Target, a muconolactone isomerase domain-containing protein from Bacillales: MRFLVHVKIDPAASKEEIAELLPAEQTRFAELVEQGLINTFYLSHTRDEHWSLCIADSVDELKTALKSLPLYKFMKIEHTQLIDDTNQA

Starting minibinder, 66 residues: MTKEERFDSILNHARSRSSGKAALPVVLHNLFIVTFIPDISDEEVEKFMKKAMPLVEEMERRERQQ

Co-folded model of the target and the binder:
Amino acid sequence: MRFLVHVKIDPAASKEEIAELLPAEQTRFAELVEQGLINTFYLSHTRDEHWSLCIADSVDELKTALKSLPLYKFMKIEHTQLIDDTNQA
Amino acid sequence: MTKEERFDSILNHARSRSSGKAALPVVLHNLFIVTFIPDISDEEVEKFMKKAMPLVEEMERRERQQ
């Protein structure tokens, strides 16, 4: 299943807490990319929002992976299921 | 951790992950991460992007050759 995932960081989030988590966030995000769950990444001009194409077997798998990101507690996350690419059967 | 130490850590992480299919989203995500370095200026982000963009271009080139 393919999802467009939109993330916005809560503007009230503590910058100090975010900064302490950045190394772990980098590592976990890269793991999800290497697993093929996160496939693309687009960043807004203001760098406060981003979009990713994600591939997961279910909505529950997607949500579990996103919750594993260290910055998850500061994220407002929306997802939209996309039409599947039938070439990847 | 100093601002320069954070920049170096981010770039080194991107370089260490630059092999294979996964590298481009990782580098782009690091541009998002830079936004949250305390007291970061737009000028400092631009300096980081100038260091990161050669990695992005090389990764895009490698993808085209596959």

The site spans helices, strands and loops of the target. Its hydrophobic surface includes F29, V33 and F41 in one patch and I9, I18, L22 and L43 along another stretch, while its E25, Q26, R47 and H50 offer polar partners. The binder meets it mainly through helix 2.

All structures and outcomes here are computed, and none has been measured in an experiment. Each design adds swaps to the incumbent, the best binder so far. From here on, target residues are marked as such, and all others belong to the binder.

## Design 1

Does R17M/H29Y/T35D give better affinity than the starting binder has?

Prediction: Yes, far better affinity. In helix 2, Y29 keeps the histidine's contacts with target E25, F29 and F41, adds a hydrogen bond to target E25 and reaches target H50. D35 turns a hydrogen bond with target R47 into a salt bridge. Loop residue M17 gives up the salt bridge to target E34 but still touches it. The new polar pairings plausibly help, though no swap is tested alone. All three carry forward.

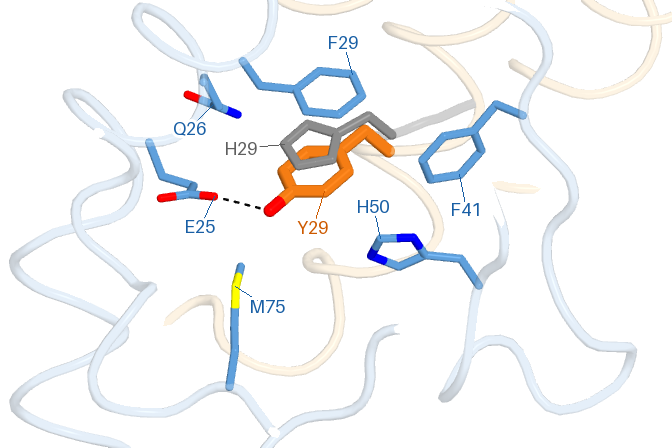
H29Y, with the old side chain in gray, the new one in orange, and target residues including E25, F29, F41 and H50 in blue. Each close-up shows one of several predicted models, with close polar atoms joined by dashes; the text follows the consensus of the predictions, so the two can differ.

## Design 2

Is the interaction likely to be reinforced by P25Y/F32L?

Prediction: No, likely undermined. In helix 2, Y25 keeps the proline's partners and adds target T40. L32 holds on to target L43, D48 and H50 but loses target I9. Leucine's shorter reach may be the cost, although the tyrosine could share the blame.

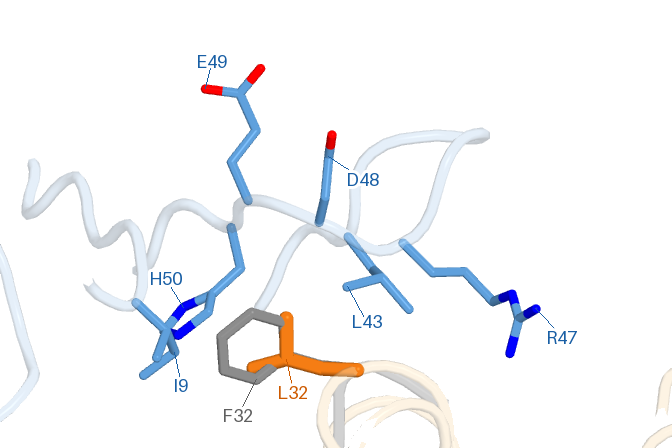
F32L beside target I9, L43, D48 and H50.

## Design 3

Does binding rise after A22L/F32L?

Prediction: No, it falls steeply. In the incumbent, A22 in helix 2 only grazes target V33 and E34, whereas F32 nestles among target I9, L43, D48 and H50. The variant cannot be placed reliably on the target, so its contacts offer no explanation.

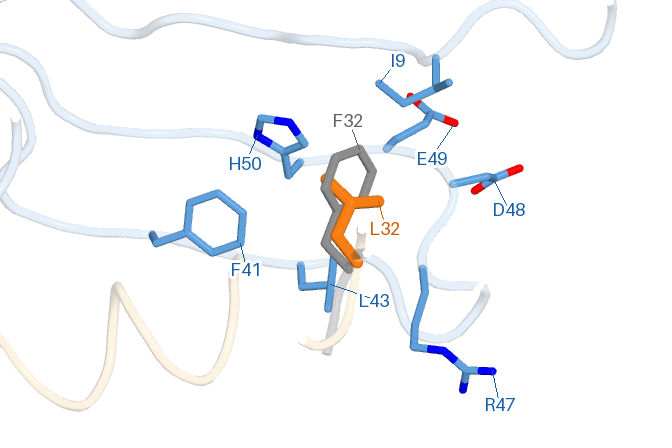
F32L with target I9, F41, L43 and H50.

## Design 4

Would the L28V/L31S variant outcompete the incumbent for the target?

Prediction: No, plausibly it would lose by a wide margin. Before the swaps, these helix 2 leucines rest against target F41 and L43 respectively, and L31 makes a backbone hydrogen bond to target R47. Smaller side chains may leave that hydrophobic surface uncovered, but the variant's position is too uncertain to confirm this.

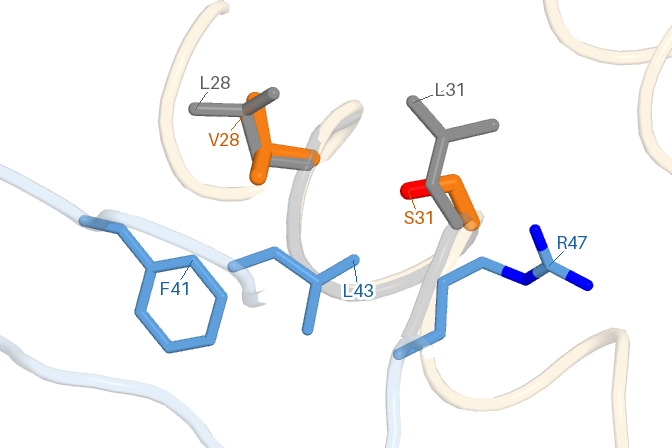
L28V/L31S near target F41, L43 and R47.

## Design 5

Does F36I/I37V give better affinity than the incumbent has?

Prediction: No, poorer affinity. At the end of helix 2, F36 spans target I9, K15, I18 and L22, while I36 reaches only the first. V37, in the following loop, picks up target I18, A19 and L22, but apparently this does not make up for the missing ring.

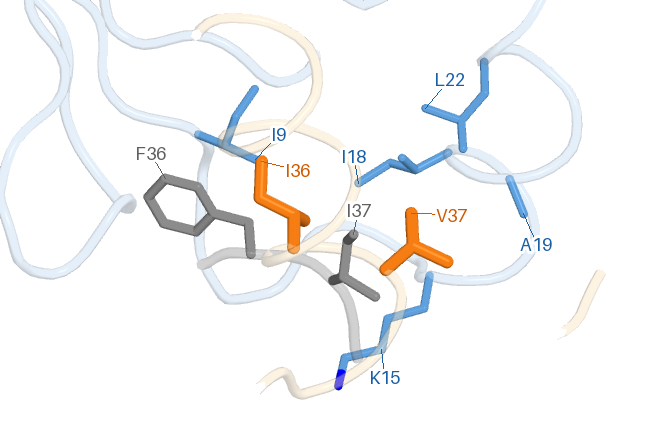
F36I/I37V near target I9, K15, I18, A19 and L22, with the old binder laid onto the new pose.

## Design 6

Is V26S/L28W likely to reinforce the interaction?

Prediction: No, it is likely undermined badly. V26 in helix 2 sits against target F29 and A30, which the small, polar serine hardly reaches. W28 meets target F41 as leucine did, but P25 loses target F29 and F41, and Y29 loses target H50. Lost hydrophobic contact, added bulk or both may unsettle this stretch.

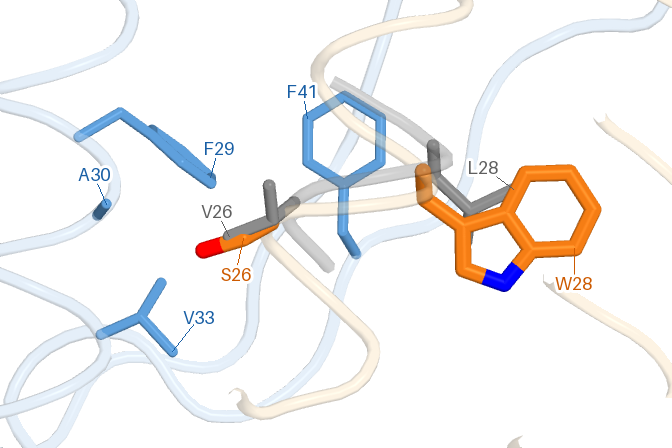
V26S/L28W beside target F29, A30, V33 and F41.

## Design 7

Does binding rise with R6E/F36W/I37F?

Prediction: No, it falls. None of the new side chains keeps a stable contact with the target. R6 in helix 1 and I37 only brushed target L22, so the likelier cost is losing F36 from target I9, K15, I18 and L22. Tryptophan may fit poorly there despite being aromatic.

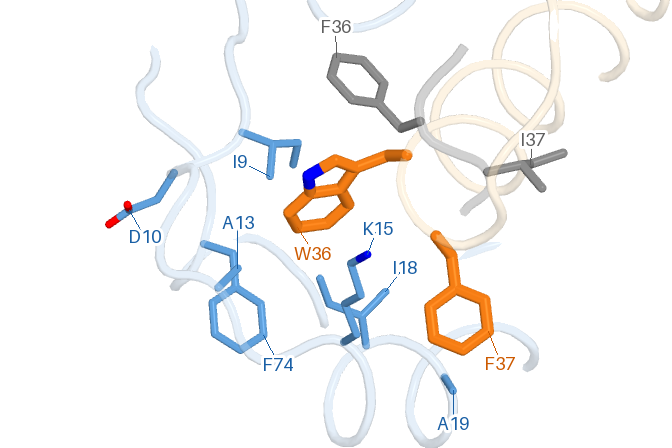
F36W/I37F near target I9, K15, I18 and A19, with the old binder laid onto the new pose.

## Design 8

Would I10L/A22D/F32Q outcompete the incumbent?

Prediction: No, plausibly it would lose heavily. L10 in helix 1 now contacts target Q26, and D22 contacts target V33. Q32 keeps target I9, L43 and H50, and hydrogen-bonds to target H50 and the backbone of target D48. These contacts alone do not explain the loss. Possibly, polar groups beside hydrophobic residues pay more to shed water than their bonds return.

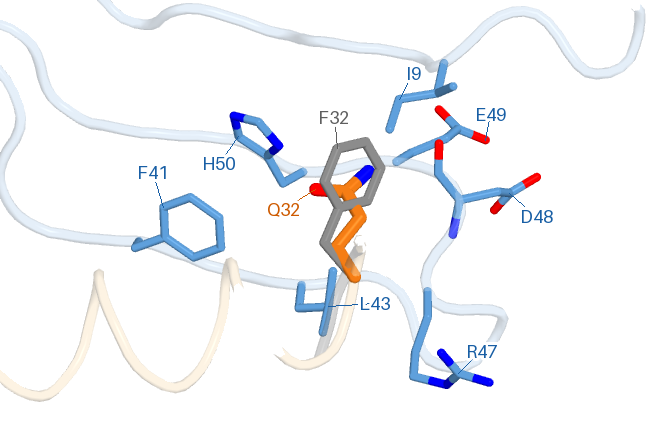
F32Q among target I9, L43, D48 and H50.

## Design 9

Does I10Y/Y29L improve on the incumbent's affinity?

Prediction: No, the affinity is poorer. L29 touches only target F29, giving up the hydrogen bond to target E25 and the packing against target E25, F41 and H50. Y10 finds no lasting partner, but I10 barely had one, so the missing tyrosine at 29 is the more probable cause.

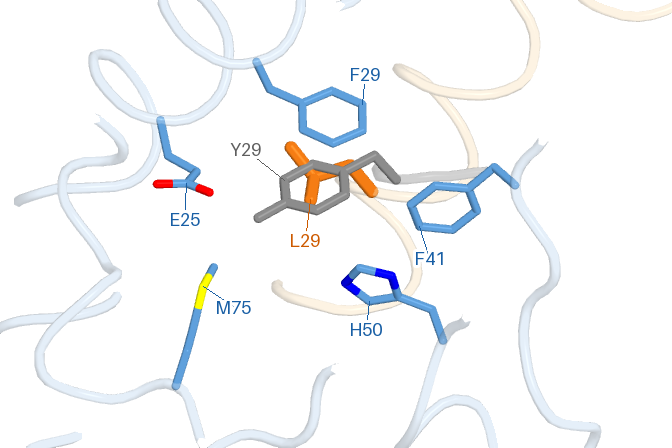
Y29L with target E25, F29, F41 and H50.

## Design 10

Is the interaction likely to be reinforced by A22V/F32Q/V34A?

Prediction: No, likely undermined. Along helix 2, V22 meets target V33, and A34 loses a faint contact with target R47. Q32 again hydrogen-bonds to target H50 and the backbone of target D48. A second loss with different companions suggests that these bonds do not replace the phenyl ring.

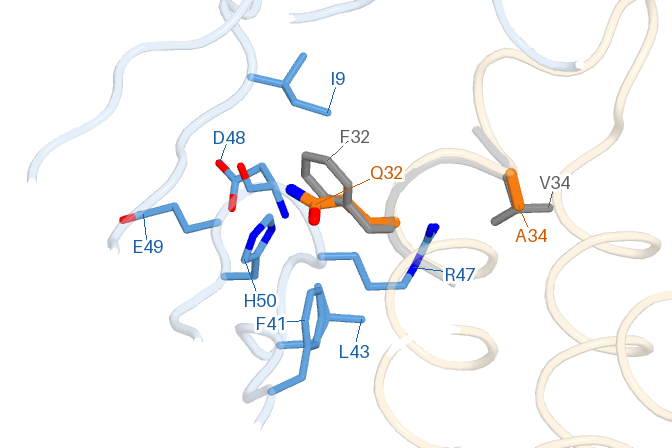
F32Q/V34A near target I9, L43, R47, D48 and H50.

## Design 11

Does binding rise after Y29F/F32Y?

Prediction: No, it falls sharply. One ring loses a hydroxyl and the other gains one. Position 29 forfeits its hydrogen bond to target E25 and its contact with target H50. Y32 loses target D48 and forms no hydrogen bond in return. Hydroxyl placement seems to matter, though the two effects cannot be separated.

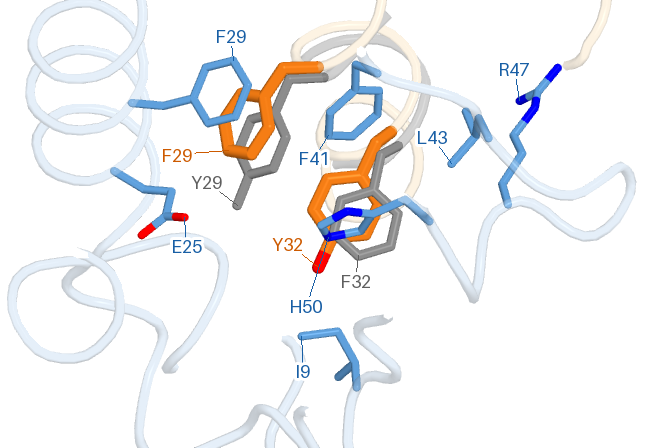
Y29F/F32Y among target I9, E25, F29, F41, L43 and H50.

## Design 12

Would the Y29K/V34Q variant outcompete the incumbent?

Prediction: No, plausibly it would trail far behind. Lysine could in principle pair with target E25, but it lacks the ring that Y29 lays against target F29, F41 and H50. V34 only skimmed target R47. No dependable binding arrangement emerges, so blaming the lost ring remains an inference.

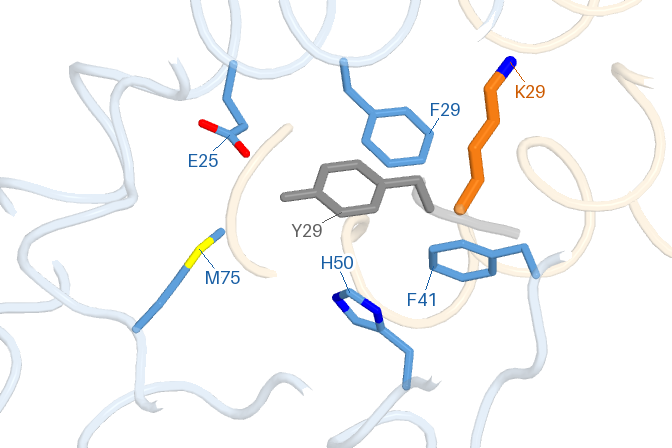
Y29K near target E25, F29, F41 and H50, with the variant laid onto the earlier design's pose.

## Design 13

Does A22I/F32I give better affinity than the incumbent has?

Prediction: No, far poorer affinity. As in design 3, a larger side chain at 22 accompanies an aliphatic one at 32, and the binder's placement becomes uncertain. Crowding near target V33 and loss of the ring against target I9 and L43 are both possible causes.

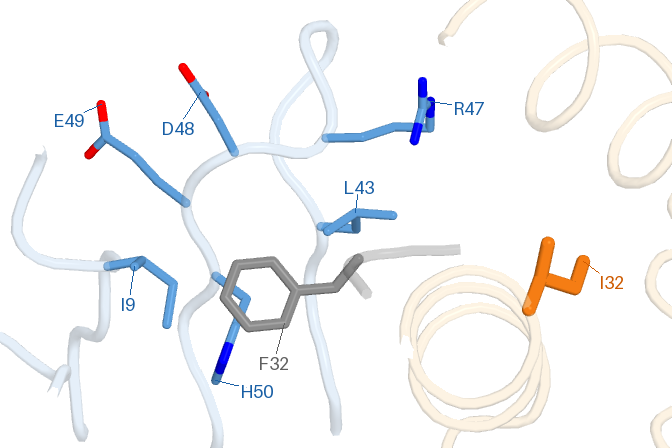
F32I near target I9, L43, D48 and H50, with the variant laid onto the earlier design's pose.

## Design 14

Is R6I/N30S/F36L likely to strengthen the interaction?

Prediction: No, it is likely much weakened. S30 in helix 2 preserves the hydrogen bond to target Q26, and I6 loses only a marginal contact. L36 retains target I9 and I18 but not target K15 and L22. This again points to a good fit for F36, without clearing the other swaps.

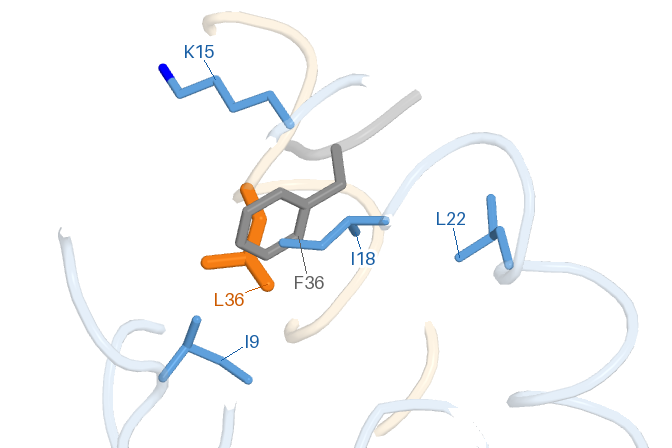
F36L beside target I9, K15, I18 and L22.

## Design 15

Does binding rise with S18K/P25I?

Prediction: Yes, it rises greatly. Loop residue K18, like the serine, has no stable partner. I25 lies against target F29 and F41, as proline did, but drops target V33. Nearby, K21 gains hydrogen bonds to the side chain and backbone of target N39. The swapped residues' own contacts do not explain the gain, though replacing a rigid proline may let helix 2 settle better. This design becomes the incumbent.

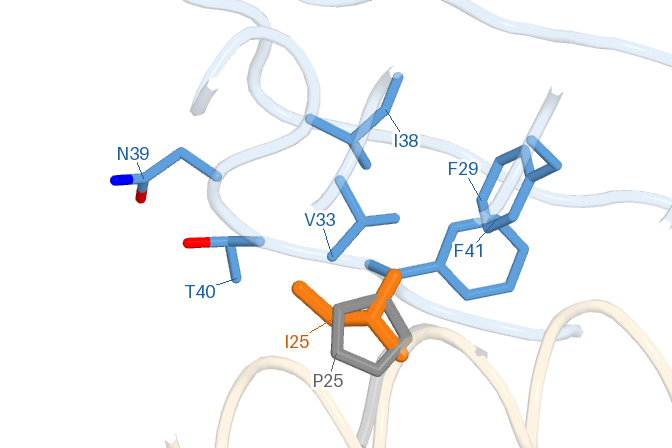
P25I with target F29, V33, N39 and F41.

## Design 16

Would R6Y/I25P outcompete the incumbent?

Prediction: No, plausibly it would lose by a long way. The restored proline touches target F29, V33 and F41, yet the K21 bonds to target N39 disappear. Y6, like the arginine, is peripheral. Since K18 remains, this supports I25 as the useful swap in design 15, although R6Y clouds the comparison.

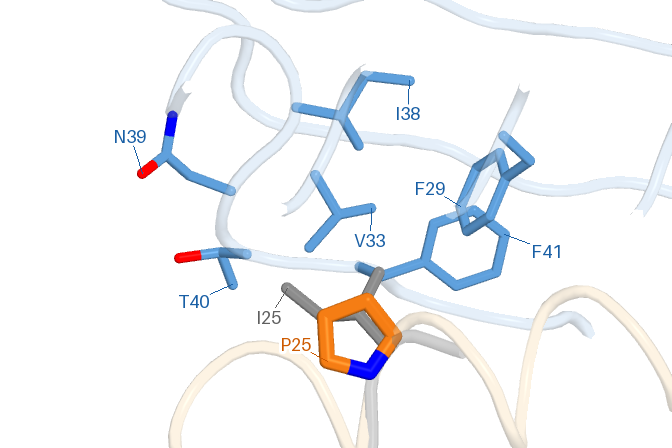
I25P with target F29, V33, N39 and F41.

## Design 17

Does S9Q/H13L give better affinity than the incumbent has?

Prediction: Yes, better affinity. In helix 1, L13 meets target Q26 and A30 just as histidine did, and position 9 shifts a glancing contact from target Q26 to target P23. Elsewhere, L31 gains packing against target R47, and I33 against target Q26. Leucine may better suit the small nonpolar side chain of target A30, but neither swap is isolated. Both are kept.

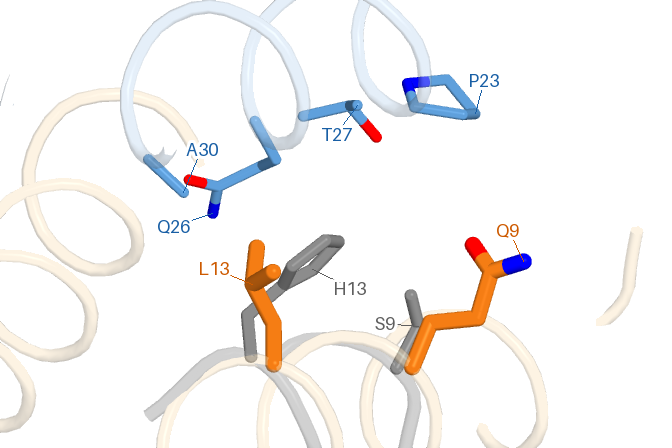
S9Q/H13L near target P23, Q26, T27 and A30.

## What the target wants

The best predicted binder is design 17, which carries S9Q/H13L/R17M/S18K/P25I/H29Y/T35D. Its interface is modelled confidently, and it is expected to bind far better than the start.

Final sequence: MTKEERFDQILNLARSMKSGKAALIVVLYNLFIVDFIPDISDEEVEKFMKKAMPLVEEMERRERQQ

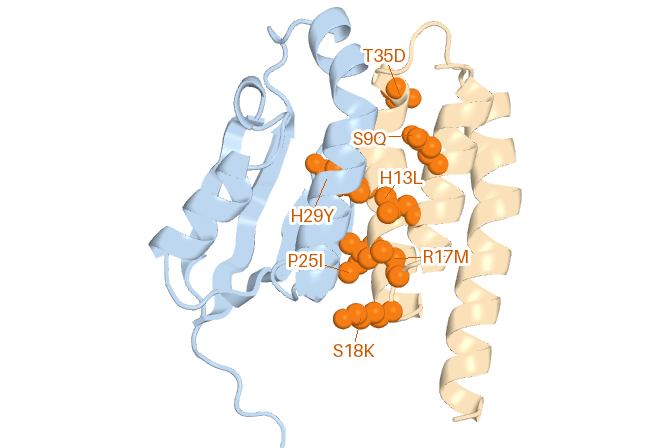
The whole final complex, with the target in pale blue, the binder in pale orange and the side chains that differ from the start as orange spheres.

The predictions favor an interface carried by helix 2 and three particular rings. Y29 hydrogen-bonds to target E25 while lying against target F29, F41 and H50. F32 covers target I9, L43 and H50, and F36 covers target I9, K15 and I18. Aliphatic side chains at 25, 26, 28 and 31 complete the hydrophobic face, with L13 supporting it from helix 1. Around this core, the favored designs pair D35 with target R47, N30 with target Q26 and K21 with target N39.

The predictions disfavor replacing any of the three rings, even with another aromatic, as well as proline at 25, serine at 26 or 31, and resizing L28. Every design that enlarges A22 also loses, though each alters F32 too. Because the swaps always come in groups, these preferences are inferences, best supported at 29, 32 and 36, where several different replacements all accompany weaker predicted binding.